Side-chain swaps in a minibinder against a bacterial VOC domain-containing protein

The target was a bacterial VOC domain-containing protein with the sequence: MAEGRVLGIGGMFIRSSDPARLAAWYRDHLGIAATQSGQPTPDGEWVWMQDAGPTVFAAFQDTSDYWQADRQVMLNLRVEGLDVLVARLGAAGVEATHREEMEGVGRFARIMDCDGNPLELWEPG

The starting minibinder had the sequence: MSPEEKKELERKTDRLYKRIAFLMLMFAEGAVGPELLLKVVKEYSKVAPPERAKAKREEVARFLQ

Here is the predicted structure of the unmutated complex.
């Protein structure tokens, strides 16, 4: 019998006044297959099978304003082709509010979803 | 310190805190050596509250063993 252990993040649940609209936003702009969207991603996928890779899990002080204080969490999405992705998002009206490079870590862009939740895109490098 | 200066210091502390977490990850993946991580922990120690700085230095020291 296997030992009990955590394998990884199995889901992200977000409250929304319009869950179908929010799900469609993630599907259409980020290619994330979301339940309740009712349609597959542009690439034809019905479920999100993440690529393997490392994940940072960190707690910030509750007084931090590194993202809006009225959001308990900020999702960080590991990406490739950050410049291309940011350009495509911008053309669709999803503007990066901030870009950053951290030596030894990679590059970041900050966006907001259609409900104003902050998202960070991280290109390792 | 003005409220604006205090806020900037807190943001700098948060950015360094985040950077340490990612550098620990990149080190564990074999993508970087420990030198940059230790440098950034030193910078964090200059701006973070002393007890948090001490805790982070101890954490990183154990991590690098």
């Amino acid at each position: 019998m296997a030992e009990g252990r955590v394998l990884g993040i199995g889901g992200m649940f977000i409250r929304s006044s319009d869950p179908a609209r929010l799900a469609a936003w993630y599907r259409d702009h980020l290619g994330i297959a979301a339940t309740q969207s009712g349609q597959p991603t542009p690439d034809g996928e019905w479920v999100w099978m993440q690529d393997a890779g490392p994940t940072v899990f960190a707690a910030f002080q509750d007084t931090s304003d590194y993202w809006q204080a009225d959001r308990q969490v900020m999702l960080n999405l590991r990406v490739e082709g950050l410049d291309v992705l940011v350009a495509r998002l911008g053309a669709a009206g999803v503007e990066a509010t901030h870009r950053e490079e951290m030596e030894g870590v990679g590059r970041f862009a900050r966006i907001m979803d259609c409900d104003g939740n902050p998202l960070e895109l991280w290109e390792p490098g | 310190m003005s409220p604006e200066e205090k806020k900037e210091l807190e943001r700098k502390t948060d950015r360094l805190y985040k950077r340490i977490a990612f550098l620990m990850l990149m080190f564990a993946e074999g993508a970087v050596g420990p030198e940059l991580l230790l440098k950034v922990v030193k910078e964090y120690s200059k701006v973070a509250p002393p007890e948090r700085a001490k805790a982070k230095r101890e954490e990183v020291a154990r991590f690098l063993q």

All structures and binding outcomes described here were computed, and none was measured.

The first mutant combined D14S, R15Y and R52Y, and came out far behind the starting design in the prediction. Binder Asp14 had hydrogen-bonded to target Ser64, Arg15 had formed a salt bridge with target Glu100, and Arg52 had rested against target Gln61. Disrupting the polar pairs may have been costly, but the mutant could not be placed reliably, and no single swap could be blamed.

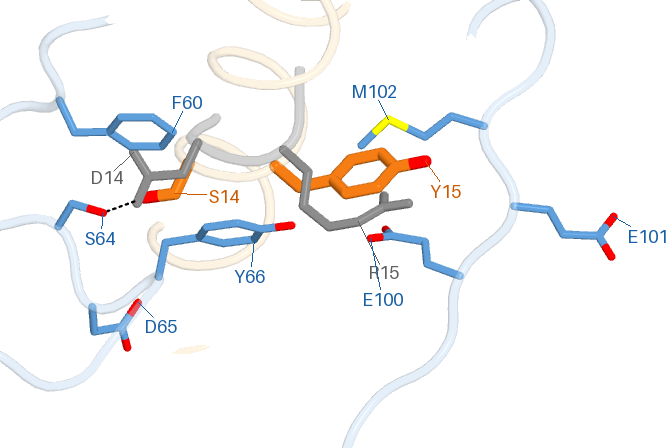
D14S and R15Y near target Ser64, Tyr66 and Glu100, with old side chains in gray, new ones in orange and target residues in blue. Dashes in these pictures mark polar contacts in a single prediction; the discussion ignores those that don't recur across predictions.

K18Y had a strongly negative predicted effect. Lys18, on the binder's first helix, had lain against target Tyr66, Met102 and Phe108, hydrogen-bonding to Tyr66 and pairing with Glu120. No dependable complex emerged with tyrosine, which suggested that a rigid, neutral ring could not replace a flexible chain with a positive tip.

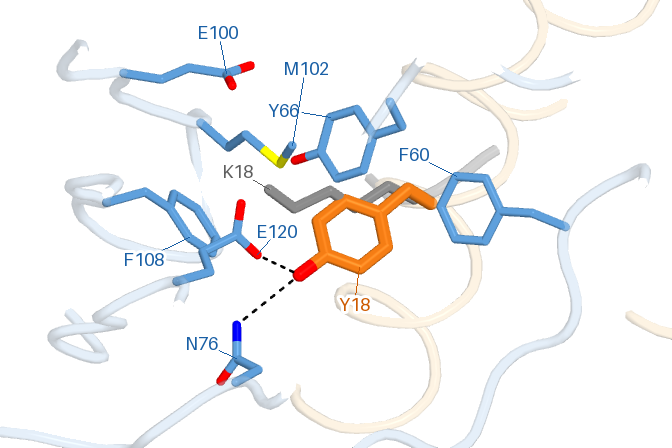
K18Y among target Tyr66, Met102, Phe108 and Glu120.

With R11N and L23A, the modelled interface deteriorated. Binder Arg11 had only grazed target Asp65, whereas Leu23 had covered target Gly104 and Val105. Alanine probably offered less nonpolar cover, although the swaps were not separated and the mutant's placement was uncertain.

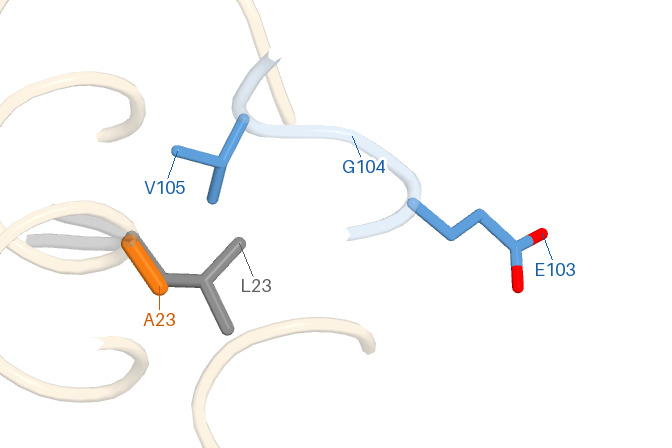
L23A beside target Glu103, Gly104 and Val105.

A21F came out ahead in the prediction. The small alanine on the binder's first helix had scarcely reached target Val56, but phenylalanine packed against Val56, Ala58 and Phe60. The ring apparently occupied an underused hydrophobic patch, and this mutant became the working design.

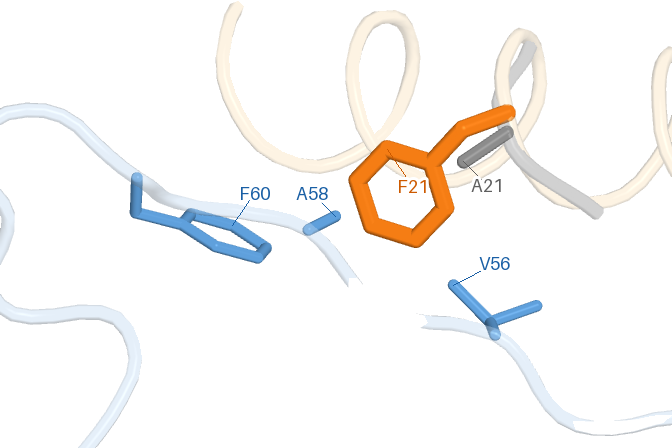
A21F with target Val56, Ala58 and Phe60.

Pairing R19W with F22Y put the next mutant far behind the working design in the prediction. Binder Arg19 had contacted target Met102 and bonded to both the backbone and the carboxylate of Glu103. Binder Phe22 had sat among target Val56, Val105, Phe108 and Trp122. Losing the charge or burying a hydroxyl might have been responsible, but there was no trustworthy pose from which to judge.

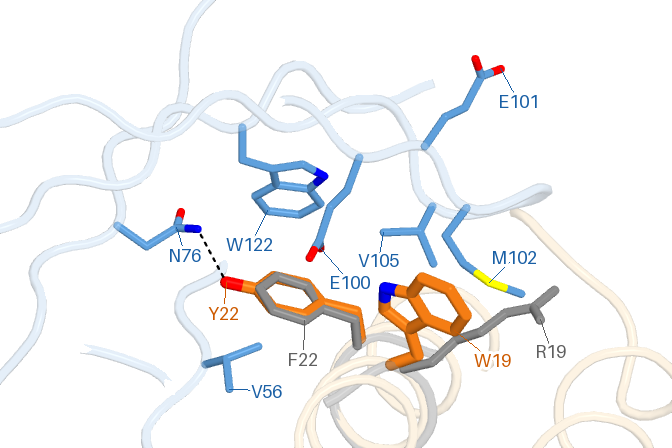
R19W and F22Y near target Val56, Met102, Val105 and Trp122.

The predicted effect of R19N alone was negative. Asparagine stayed against target Met102 and gained a hydrogen bond to Glu100, but gave up the bonds to Glu103, probably for lack of reach and charge. Other contacts also disappeared, including a salt bridge between binder Arg11 and target Asp65.

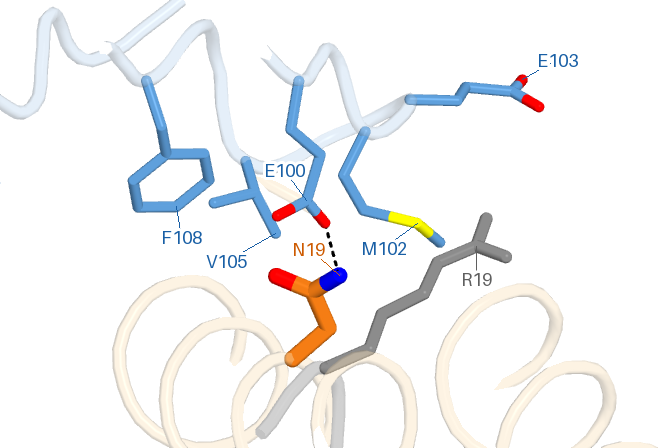
R19N beside target Glu100, Met102 and Glu103.

A mutant carrying R15K, E29A and R52S fell behind in the prediction. Binder Lys15 formed a salt bridge with target Glu100, but the shortened residues 29 and 52 let go of target Pro54 and Gln61, respectively. Binder Phe21 also lost its packing against target Val56 and Phe60. Together, these losses seemed to outweigh the new charge pair.

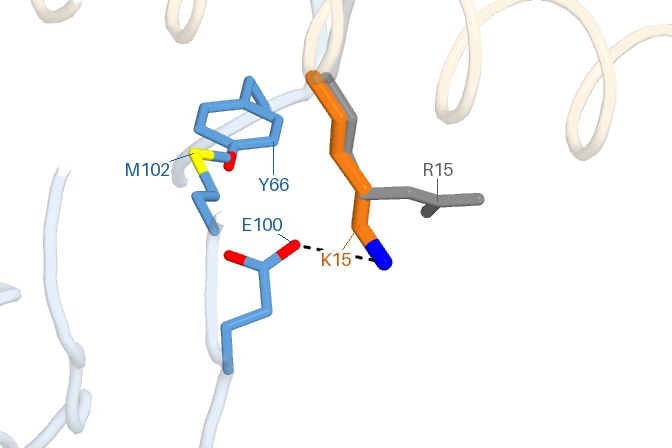
R15K with target Tyr66, Glu100 and Met102.

When K18I, R19L and F22D were combined, the modelled interface deteriorated sharply, and no reliable pose was found. The swaps removed the charges that had paired with target Glu120 and Glu103 and replaced a well-packed ring with a carboxylate. An acid was probably a poor match for a hydrophobic pocket with glutamates nearby, although its share of the loss was not isolated.

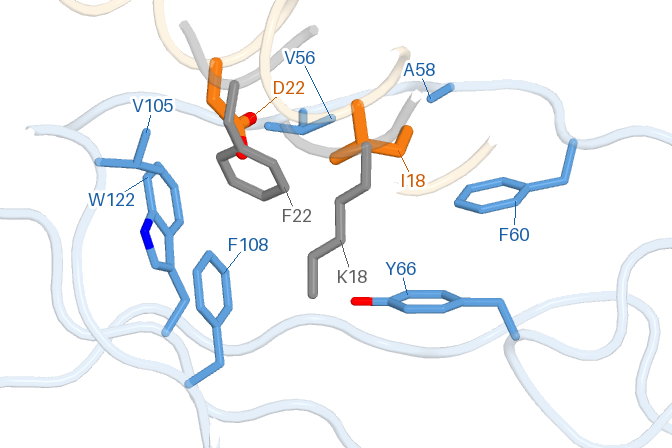
K18I and F22D among target Val56, Tyr66, Phe108 and Trp122.

The combination of K18R, R19W and F22Y had a positive predicted effect and became the working design. Binder Arg18 kept the hydrogen bond to target Tyr66, reached Phe60, and paired with Glu100 instead of Glu120. Binder Trp19 retained the contacts with target Met102 and the Glu103 backbone, without the salt bridge. Binder Tyr22 preserved the ring's packing and added hydrogen bonds to target Asn76 and Glu120, while binder Arg15 gained contacts with target Glu101 and Met102. Since R19W and F22Y had fared badly with lysine at position 18, K18R made the difference in this setting. Arginine may have freed target Glu120 to accept the tyrosine hydroxyl.

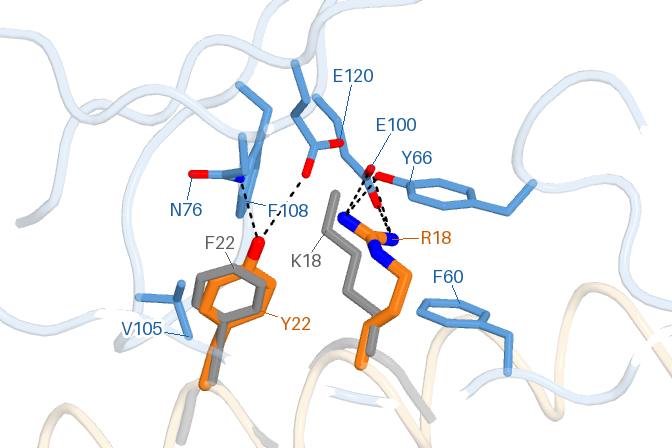
K18R and F22Y among target Tyr66, Asn76, Glu100 and Glu120.

E10Q, V40A and R52L together came out far behind in the prediction. Binder position 10 lost its hydrogen bond to target Thr63, and position 52 lost its contact with target Gln61. Position 40, on the binder's second helix, had no lasting contact with the target before or after. These modest changes did not readily explain so large a decline.

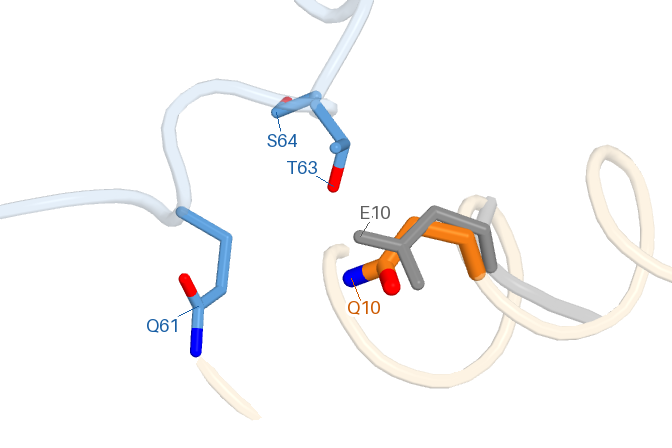
E10Q near target Gln61, Thr63 and Ser64.

With L25V alone, the modelled interface deteriorated. The shorter valine kept the contact with target Pro54 but exchanged Trp122 for Val56. Binder Trp19 and Met26 gained packing, whereas Arg15 and Arg18 came away from target Met102, and Arg15 lost its bond to the backbone of target Glu101. The helix appeared to have settled differently, at the expense of its arginines.

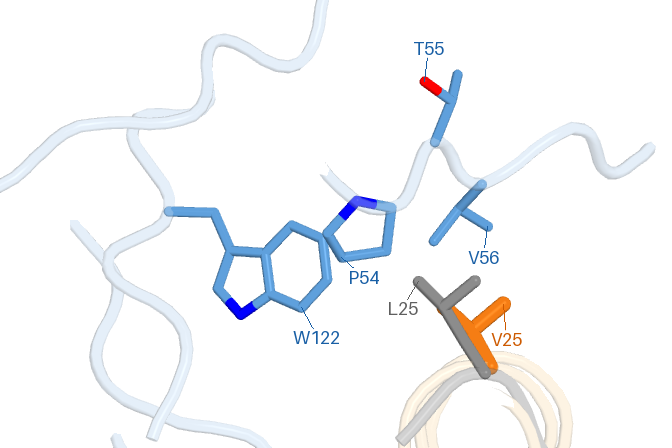
L25V with target Pro54, Val56 and Trp122.

L25V accompanied by V40A came out ahead in the prediction, and both swaps entered the working design. Binder Val25 again touched target Pro54 and Val56, but this time the arginine contacts survived, and binder Arg18 added a salt bridge to target Glu120. Only V40A distinguished this mutant from the preceding one, yet Ala40 made no persistent contact with the target. Its effect was presumably indirect, perhaps through the way the binder's helices fitted together.

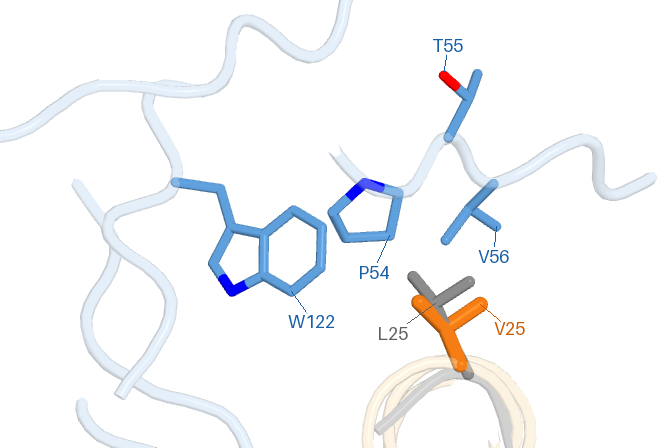
L25V beside target Pro54, Thr55, Val56 and Trp122.

The predicted effect of Y22L was strongly negative. Leucine still lay against target Val56, Val105, Phe108 and Trp122, but could not hydrogen-bond to Asn76 or Glu120. Hydrophobic contact alone therefore seemed insufficient in this design, although the loss of the flat ring could have mattered alongside that of the hydroxyl.

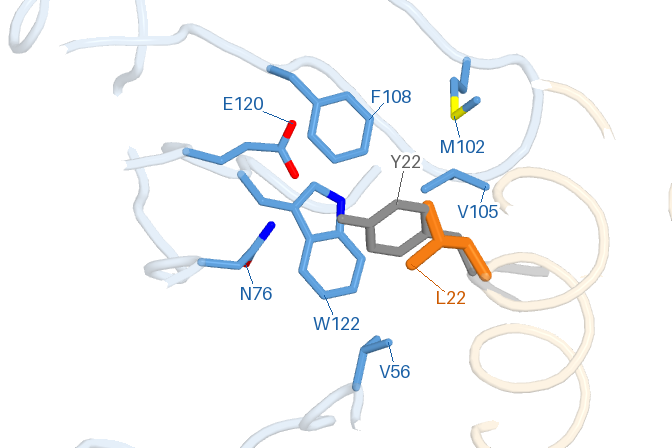
Y22L among target Asn76, Phe108, Glu120 and Trp122.

A mutant with E10Q and R52L finished about level in the prediction and was not carried forward. Binder Gln10 kept a hydrogen bond to target Thr63 but lost the one to the Ser64 backbone, and binder Leu52 only brushed target Gln61. The lost contacts appeared dispensable here. This mutant differed from the earlier E10Q, V40A and R52L combination only in having Val25, which again suggested that binder positions 25 and 40 were coupled.

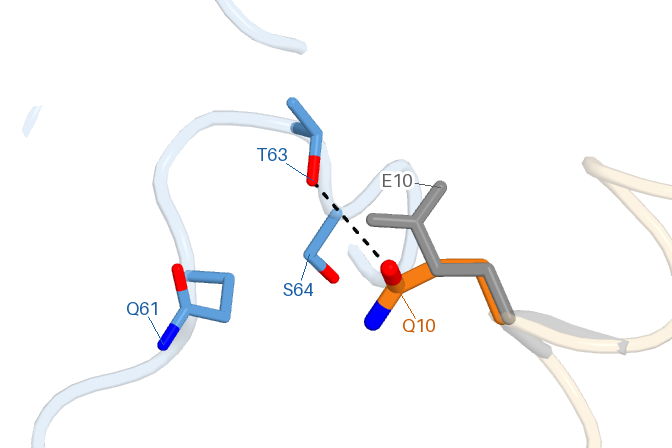
E10Q beside target Gln61, Thr63 and Ser64.

R18D caused the modelled interface to deteriorate severely. Binder Arg18 had bridged target Glu100 and Glu120 while lying against Phe60, Tyr66 and Met102. Aspartate was probably too short for that packing and repelled by the glutamates, and the mutant could not be positioned with confidence.

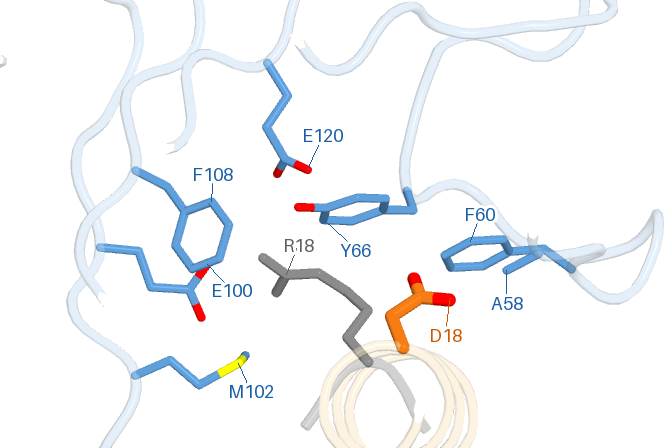
R18D, laid onto the earlier design's pose, with target Tyr66, Glu100 and Glu120.

E10Q together with A31K left the prediction essentially unchanged, and the working design was retained. Binder Gln10 hydrogen-bonded to the side chain and backbone of target Thr63, so a neutral amide seemed an adequate substitute for the acid. Position 31, in a binder loop, did not engage the target steadily as either alanine or lysine.

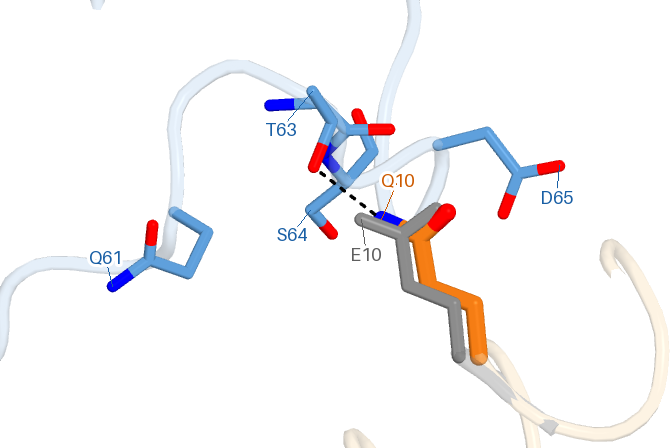
E10Q with target Thr63, Ser64 and Asp65.

The best design overall carried K18R, R19W, A21F, F22Y, L25V and V40A. It came out far ahead of the start in the prediction, with a confidently modelled interface, and had the sequence: MSPEEKKELERKTDRLYRWIFYLMVMFAEGAVGPELLLKAVKEYSKVAPPERAKAKREEVARFLQ

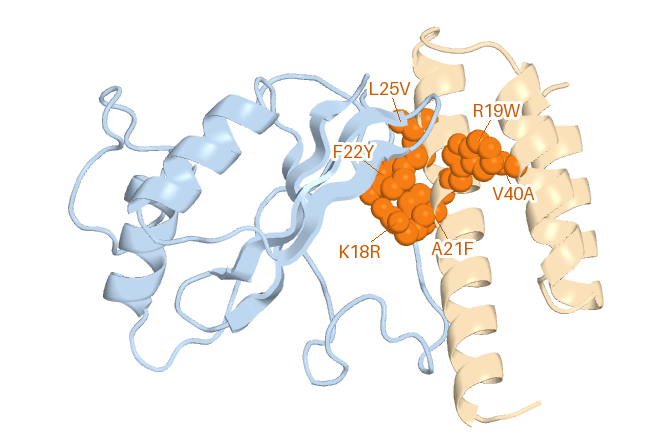
The whole final complex, with the target in pale blue, the binder in pale orange and side chains that differ from the start as orange spheres.

Taken together, the predictions favored a binder whose first helix matched both the hydrophobic surface of the target and the acids around it. Binder position 18 called for a long, positive side chain, ultimately arginine, facing target Glu100 and Glu120. Position 21 benefited from phenylalanine over target Val56, Ala58 and Phe60. Position 22 did best with tyrosine, which combined packing with hydrogen bonds to target Asn76 and Glu120, and position 19 suited a large side chain spanning target Met102 and the Glu103 backbone. Binder Asp14, Arg15 and Leu23 supplied flanking contacts, though none was tested alone, while positions 10, 31 and 52 tolerated the swaps tried in the final background.

The predictions disfavored neutral or acidic residues at binder position 18, asparagine at 19 and loss of the ring at 22. They also favored certain swaps only in company: Trp19 and Tyr22 came out ahead only alongside Arg18, and Val25 only alongside Ala40, a residue with no steady hold on the target at all.